The binder covers a broad surface of a ParA family protein from Enterococcus, running across several strands and the helices near the target's C-terminus. It is a 64-residue minibinder with two helices, one strand and connecting loops.

Target sequence: MKNKQQCLDVLVVDMDAQTNATKALMVIKSVNNPEEVISIQKTIMRGVQEGSLEGIAVEIVDHLQLLPTLIEFEDFAKYLYKSTDSDYEADHLFSKLLKLLKKDVDLIILDIPPLNIECTKNAVLASEYVLISLQTQTRSLDGAEQFVKQRKKVSAKYDHNVEIVGVLPVMLKKQRASDQFILDQSKVSFGEGNLFQQVIPNLDRVPTQDLKGIVLEDRHDMRLNTVFTNIAYEFLERLYYFENQGVVA

Starting binder: MLKPSNKRSFDPSPEEKEEIFALLRRSPWSSEDAAEMVRRTLRSLLYEAGTGGFLFVDVVRRLR

In silico complex, binder last:
């Protein structure tokens, strides 16, 4: 009989109105439940408007839940402007709303688009760590610089700090000189110890619509699983390091 | 009121790495099921969703 304490209960909060995380996770749910009609009953934006995120989470698989979003979440900044009475209330909205969900989860992951100030402030104040996914493009550094500014402002204003668990490079093209420049700038901006040893490779996908058996896709899938297994272990290693800093074990 | 000093970046010594590894093996976070859950989640968010961005993490167990 499997020990319940060996399972990590994860809640993903999709705060990106482009819905990519919601779509990706709902595909997993559909694959594992092919006989079910899969629909989103209520979204994060509706819960925000009602003042509660309870009852919204969708179970993707055992121990993995999602607070889903749809395009109407693009109105979040307008909602904050119209419906909160102070910067404090606006900035702490998700910290407040997630509080009642914490008794049921071990790990909450908020997926935030770059360059969204309102989502960034809320995510910073609702969390203790950030994993930065850095595509090797010049514009990716702009988003990282904006985050550094918001983190500094939040720390000065509310005495709240978010630790960088790591910066995870995402390679878009093989061995380009621009990739190395972006990696080098990342070391200057974040410090060499903050870069993951792992990188997310650019796996050139072969169009496989004409191929039965999907053998090439199977090999790419196995490579991705290996890479992400290593990323998962490095992520956990880094979290444990920060969680146990200054503690005599 | 006193503030904690800034935390150092991730730079464990070899001895710290071994201790972290030992702690991970004993922790619910390090079980194969927990690592698989993190792997599946991060792959979905960082690769399948295709967004480069920011994953903010709240560690609720043991520190909340």
């Amino acid at each position: 009989m499997k020990n319940k304490q060996q399972c990590l209960d994860v809640l993903v909060v999709d705060m990106d109105a482009q819905t990519n995380a919601t779509k990706a996770l709902m595909v997993i749910k559909s694959v594992n439940n092919p006989e079910e009609v899969i629909s989103i009953q209520k979204t994060i934006m509706r819960g925000v408007q009602e003042g509660s995120l309870e009852g919204i989470a969708v179970e993707i698989v055992d121990h993995l839940q999602l607070l889903p979003t749809l395009i109407e979440f693009e109105d979040f900044a307008k909602y904050l402007y119209k419906s909160t009475d102070s910067d404090y209330e606006a900035d702490h909205l998700f910290s407040k709303l997630l509080k009642l969900l914490k008794k049921d989860v071990d790990l909450i992951i908020l997926d935030i688009p770059p360059l969204n100030i309102e989502c960034t402030k809320n995510a910073v104040l609702a969390s203790e760590y950030v994993l930065i996914s850095l595509q090797t493009q010049t514009r990716s550094l702009d988003g990282a610089e904006q985050f550094v500014k918001q983190r500094k402002k939040v720390s000065a204003k509310y005495d709240h700090n978010v630790e960088i668990v790591g910066v995870l490079p995402v390679m878009l093209k093989k061995q380009r000189a621009s990739d190395q420049f972006i990696l080098d700038q990342s070391k200057v901006s974040f410090g060499e110890g903050n870069l993951f040893q792992q990188v997310i490779p650019n796996l050139d996908r072969v169009p496989t619509q004409d191929l039965k058996g999907i053998v090439l896709e199977d090999r790419h899938d196995m490579r991705l699983n290996t890479v992400f297994t290593n990323i998962a272990y490095e992520f956990l290693e880094r979290l444990y390091y920060f969680e146990n800093q200054g503690v005599v074990a | 009121m006193l503030k904690p000093s800034n935390k150092r970046s991730f730079d464990p010594s070899p001895e710290e790495k071994e201790e972290i590894f030992a702690l991970l093996r004993r922790s619910p976070w390090s079980s194969e099921d927990a690592a698989e859950m993190v792997r599946r989640t991060l792959r979905s968010l960082l690769y399948e969703a295709g967004t480069g961005g920011f994953l903010f993490v709240d560690v609720v167990r043991r520190l909340r």

All complexes here are computed models, and all binding outcomes are predictions drawn from them, not measurements. Each step edits the incumbent, the best binder so far.

Q: Binder loop residue Phe10 rests against target Glu237, Arg238, Tyr241 and Phe242. How does F10L look for binding?

A: Unremarkable, with predicted binding unchanged, so the incumbent stays. Leucine keeps only the two aromatic partners, which may be enough here.

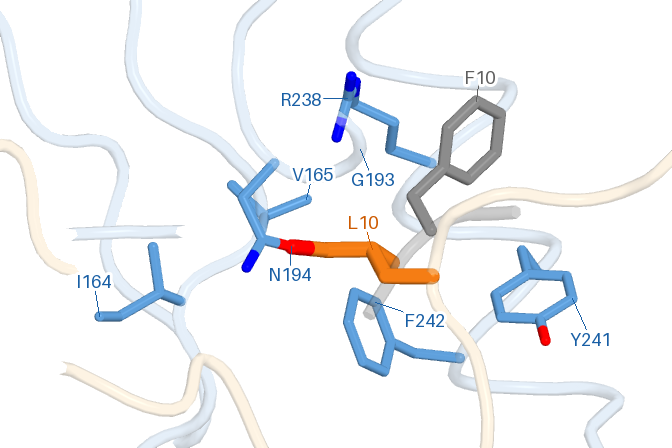
F10L, with the old side chain gray, the new one orange, and target residues including Tyr241 and Phe242 blue. Here and below, any dashes link polar atoms that lie close in one sampled model; only those that persist from model to model count as bonds in the text.

Q: In the binder's second helix, Asp33 grazes target Gln6 and Cys7, while Ala35 meets target Tyr233. Which binds more strongly, D33A with A35V or the incumbent?

A: The variant is predicted stronger and becomes the incumbent. Ala33 settles against target Cys7, and Val35 retains Tyr233. Shedding a charge or adding nonpolar bulk could help, but neither edit is tested alone.

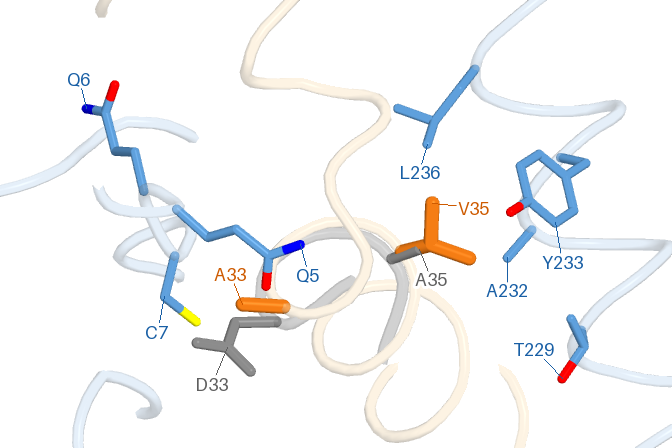
D33A and A35V with target Gln6, Cys7 and Tyr233.

Q: In the binder's first helix, Phe21 contacts target Glu237, and Leu24 contacts target Tyr240. True or false: F21R with L24M binds about as well as the incumbent?

A: False; it binds better in the model, and both edits carry forward. Arg21 forms a salt bridge with target Glu237, while Met24 spreads across target Tyr233, Leu236, Glu237 and Tyr240. Charge pairing, flexible packing or both may contribute.

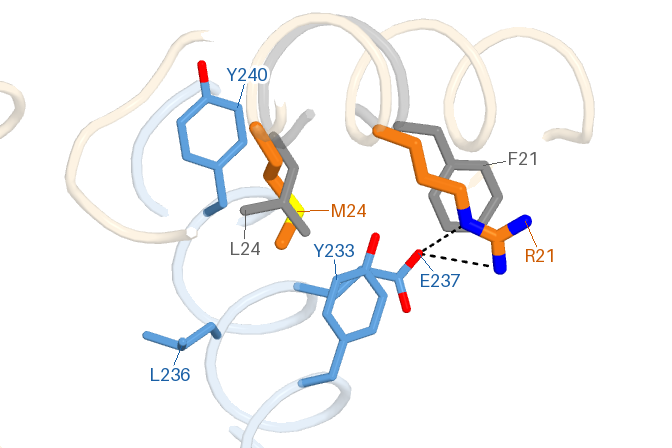
F21R and L24M with target Tyr233, Leu236, Glu237 and Tyr240.

Q: Ser31, in the binder's second helix, hydrogen-bonds to the backbone of target Gln6. Would S31V impair recognition?

A: No; predicted recognition improves, and the edit is kept. Valine loses that bond and only brushes target Tyr233. Binder Ile20 gains contact with target Glu237, but the Arg21 salt bridge and some Met24 packing disappear. These contacts do not explain the improvement.

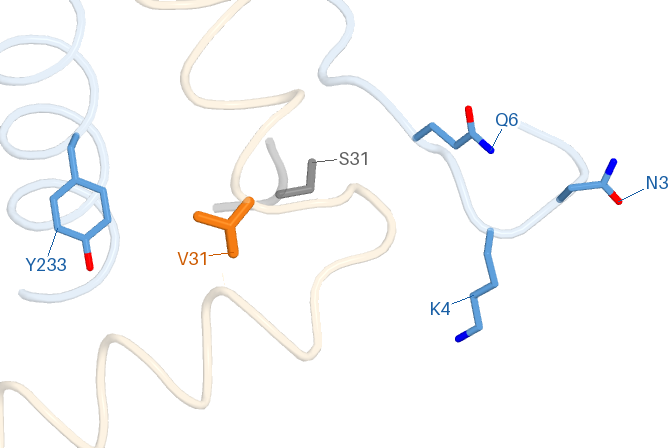
S31V with target Gln6 and Tyr233.

Q: Binder loop residue Arg8 skims target Asn194, Phe242 and Gln245. Is R8G worth pursuing?

A: Not for binding, which is predicted unchanged. Glycine keeps only a faint contact with Phe242, suggesting that arginine contributes little. The incumbent stands.

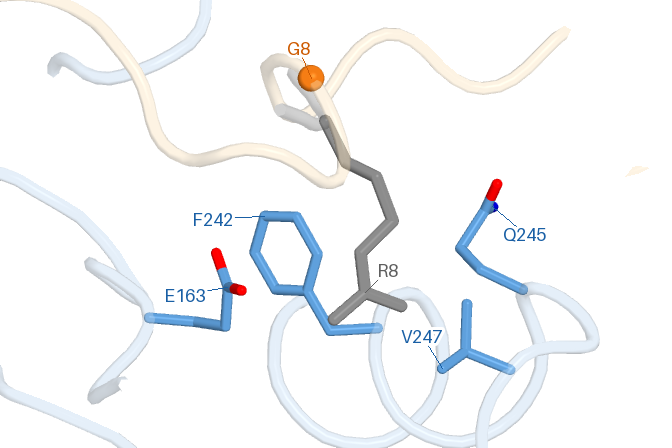
R8G with target Phe242 and Gln245.

Q: In the binder's loops, Pro4 has no lasting partner, and Gly53 shares a backbone hydrogen bond with target Ser133. How does P4V with G53S look?

A: Unremarkable; modelled binding holds level, and neither is kept. Ser53 preserves the bond. Val4 reaches target Val148, Ser189 and Phe190, bonding to the Ser189 backbone, without evident benefit.

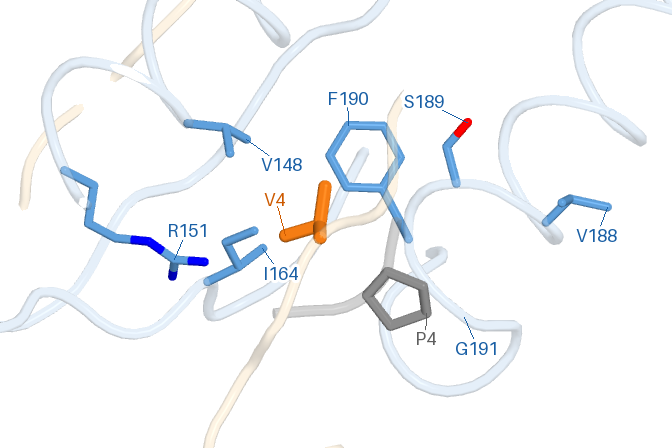
P4V with target Val148, Ser189 and Phe190.

Q: Binder loop residue Asn6 lightly touches target Glu163. Which binds more strongly, N6V or the incumbent?

A: Neither; their predictions look equivalent, so Asn6 remains. Valine merely grazes target Arg151, and a new salt bridge from binder Arg8 to target Glu163 brings no apparent advantage.

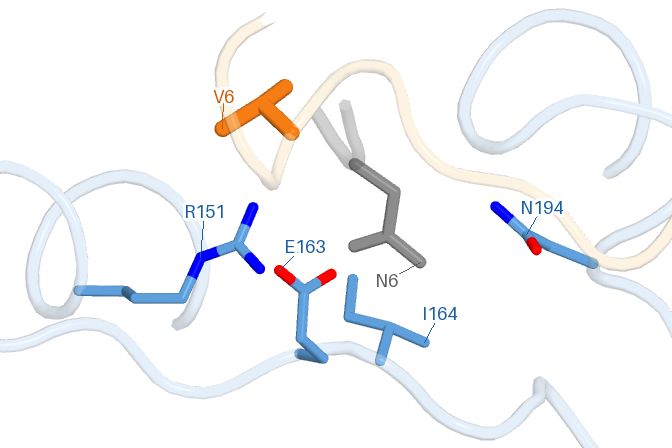
N6V with target Arg151 and Glu163.

Q: Binder loop residue Lys3 lacks a stable contact, while Met24 lies against target Tyr233 and Tyr240. True or false: K3I with M24L matches the incumbent?

A: False; predicted binding is worse, and both are dropped. Ile3 finds target Val148 and Phe190, but Leu24 loses Tyr233. Methionine's longer reach may matter, though the paired edit leaves this uncertain.

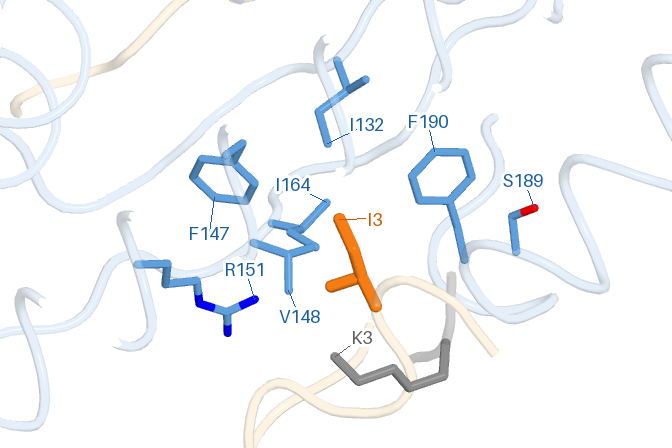
K3I with target Val148 and Phe190.

Q: In the binder's second helix, Arg40 leans on target Ile28 and Val61, and Glu48 skims target Ala24. Would R40V with E48Y impair recognition?

A: No; computed recognition stays steady, as does the incumbent. Val40 only brushes target Ile28 and Leu64, while Tyr48 meets target Ile214 and binder Tyr47 gains target Leu203. Gains and losses may cancel.

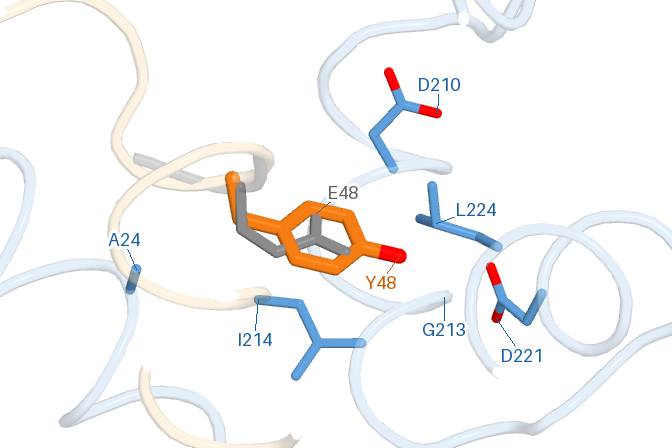
E48Y with target Ala24 and Ile214.

Q: In the binder's loops, Pro4 has no settled contact and Ser30 grazes target Gln6. Is P4A with S30P worth pursuing?

A: Not for binding; the prediction is unchanged, and neither carries forward. Ala4 bonds to the backbone of target Ser189 and touches Phe190, while Pro30 skims target Gln5 and Gln6. Both positions seem peripheral.

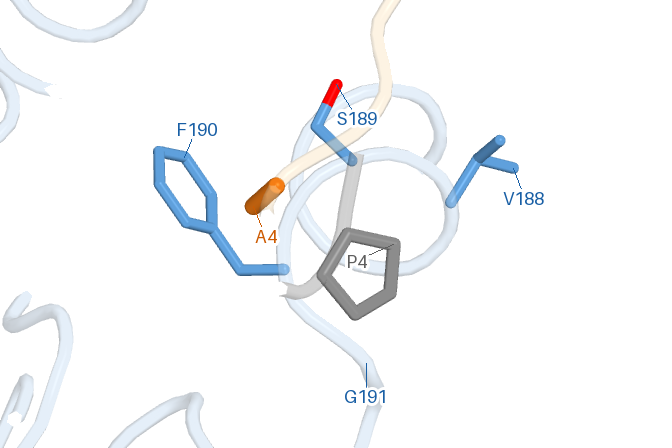
P4A with target Ser189 and Phe190.

Q: Leu23, in the binder's first helix, sits against target Tyr240 and Asn244. How does L23F look?

A: Poor; predicted binding deteriorates, so leucine stays. Phenylalanine has the same partners, so contacts alone give no explanation. Its larger, rigid ring may fit less comfortably.

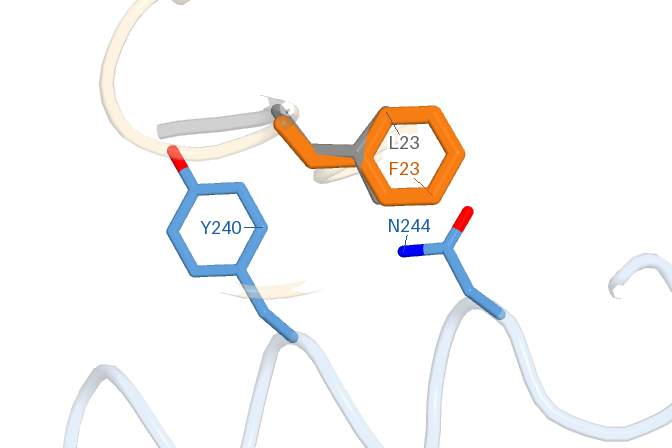
L23F with target Tyr240 and Asn244.

Q: Binder strand residue Phe56 bonds to the backbone of target Leu110 and nestles among target Ile112, Ala123, Val124, Val130, Phe147 and Val162. Does F56L or the incumbent bind more strongly?

A: Neither, by prediction, so Phe56 remains. Leucine keeps the bond and most partners, trading target Val162 for Ser127. This nonpolar pocket apparently does not require a ring.

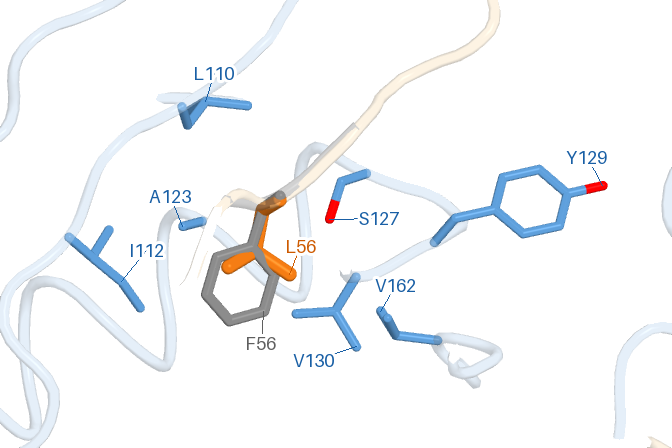
F56L with target Leu110, Ile112 and Val130.

Q: Binder loop residue Leu63 touches target Leu239, Tyr240 and Glu243, and its backbone bonds to target Asn244. True or false: L63N binds about as well as the incumbent?

A: False; it is predicted to bind worse and is set aside. Asparagine holds no stable contact, and binder Arg61 loses its backbone bond and salt bridge to target Asp106. Leucine probably anchors the tail through nonpolar packing.

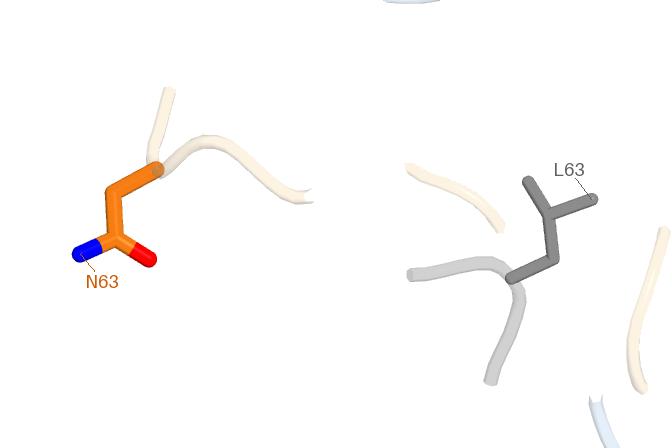
L63N, with the old binder overlaid on the new pose and no target residue close enough to draw.

Q: Binder Leu23 contacts target Tyr240 and Asn244. Would L23I impair recognition?

A: No; modelled recognition stays steady, and the incumbent holds. Isoleucine keeps both partners. Taken with L23F, this suggests that the site suits an aliphatic side chain of leucine's size.

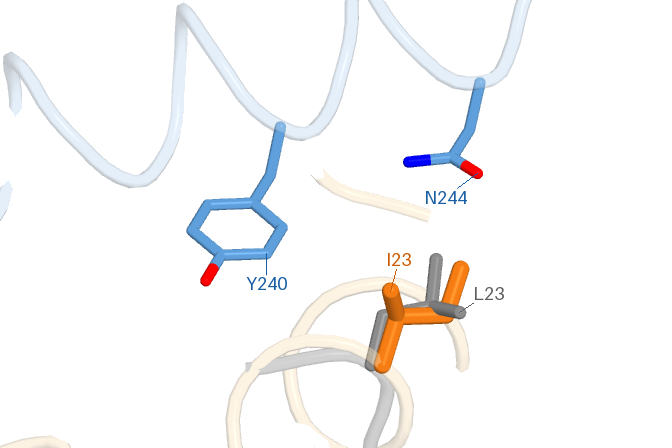
L23I with target Tyr240 and Asn244.

Q: Ala34, in the binder's second helix, rests on target Leu8. Is A34F worth pursuing?

A: No, predicted binding is far worse, and alanine stays. The ring reaches target Leu8 and Leu236, but binder Met24 and Trp29 lose target Tyr233 and Asp106, respectively. Despite some new contacts elsewhere, the bulk probably crowds a tight junction.

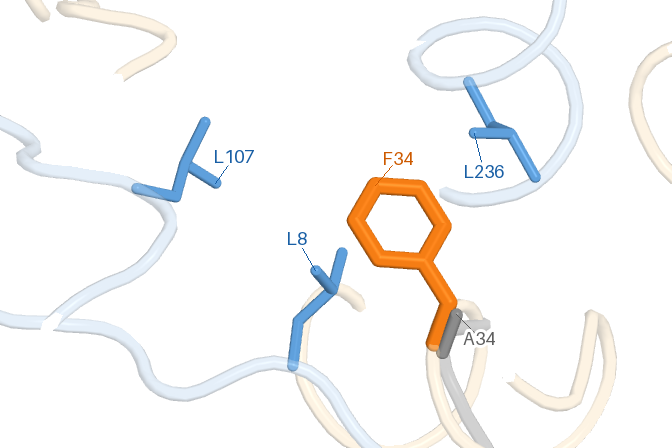
A34F with target Leu8, Leu107 and Leu236.

Q: Binder loop residue Pro12 meets target Tyr241, while Leu63 engages target Leu239, Tyr240, Glu243 and Asn244. How does P12I with L63R look?

A: Poor; computed binding deteriorates, and neither is kept. Ile12 retains Tyr241, but Arg63 finds no lasting partner, and binder Arg61 loses its backbone bond to target Asp106. The resemblance to L63N points toward the tail, without excluding an effect of P12I.

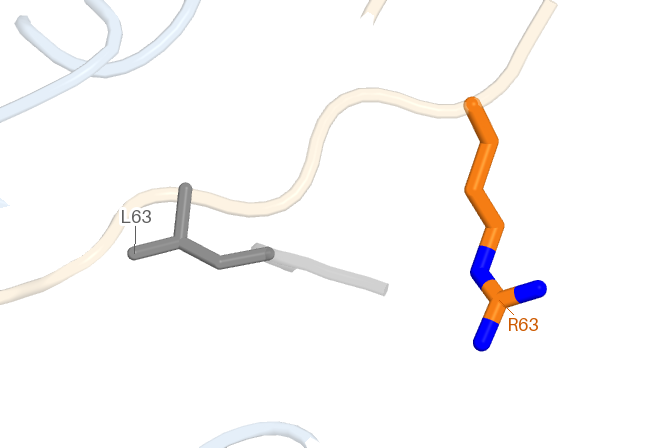
L63R, with the old binder overlaid on the new pose and no target residue within drawing range.

Q: Binder loop residue Ser9 brushes target Gly193, Asn194, Tyr241 and Phe242. Which binds more strongly, S9A or the incumbent?

A: Neither; they look equivalent in the model, so serine stays. Alanine makes similarly faint contacts, suggesting that the hydroxyl is dispensable.

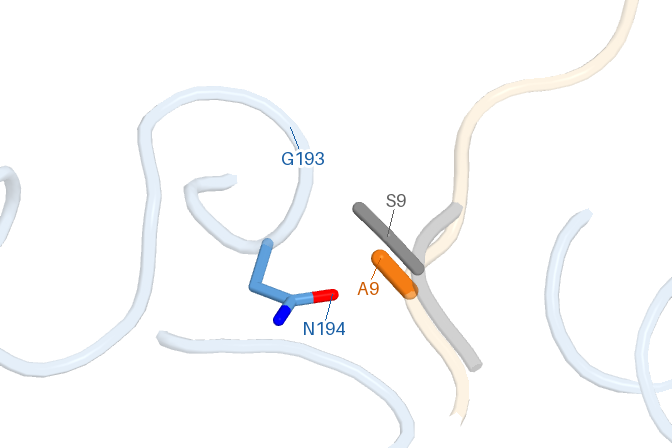
S9A with target Gly193 and Asn194.

Q: At the binder's ends, Met1 has no regular partner, while Leu63 engages target Leu239, Tyr240, Glu243 and Asn244. True or false: M1Q with L63A matches the incumbent?

A: False; predicted binding is worse, and both are dropped. Gln1 makes a backbone hydrogen bond with target Asp159, but Ala63 disengages and binder Arg61 again loses target Asp106. New salt bridges from the tail apparently cannot replace leucine's packing, although the two edits are not separated.

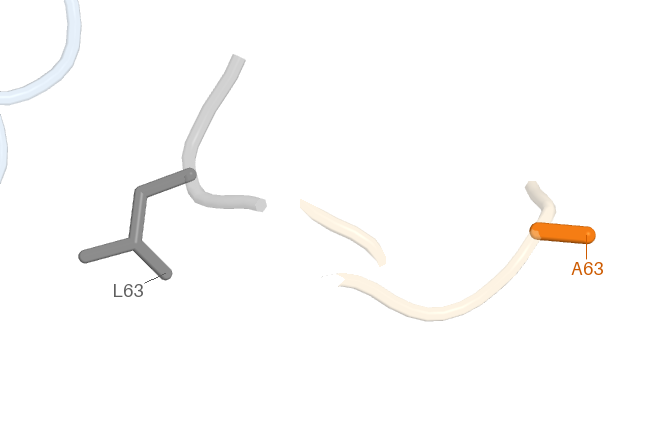
L63A, with the old binder overlaid on the new pose and no target residue near enough to show.

Q: Which design ranks best overall?

A: The one carrying F21R, L24M, S31V, D33A and A35V. It is predicted to bind far better than the start, with a confidently modelled interface.

Final binder: MLKPSNKRSFDPSPEEKEEIRALMRRSPWSVEAAVEMVRRTLRSLLYEAGTGGFLFVDVVRRLR

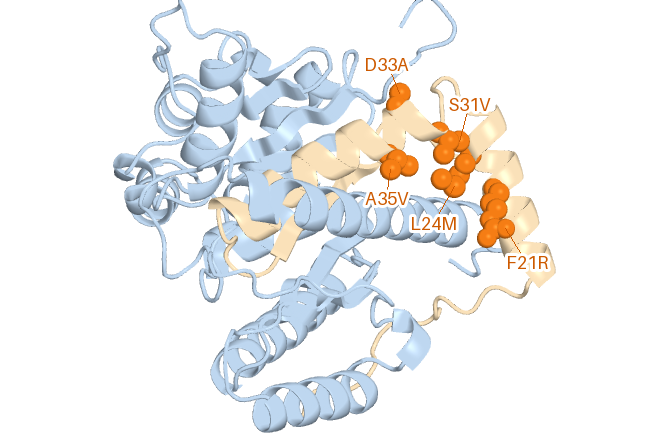
The final complex, with the target pale blue, the binder pale orange, and side chains that differ from the start as orange spheres.

Q: What does this target want from a binder?

A: The predictions favor an extensive nonpolar interface supported by backbone pairing along the binder's strand. There, binder Phe54, Leu55 and Val57 supply packing, and position 56 accepts phenylalanine or leucine. The second helix contributes Val38, Leu42, Leu45 and Leu46, with Arg43 pairing with target Asp221. Apart from position 56, these roles rest on modelled contacts alone.

The edits favor a small alanine at binder position 34, leucine or isoleucine at 23, and leucine at 63. They also favor valine at 31, Ala33 together with Val35, and Arg21 together with Met24. The binder's N-terminal loop tolerates several changes, but its added contacts bring no predicted gain. The predictions argue against phenylalanine at 23 and especially at 34, and against a polar, charged or very small replacement for Leu63.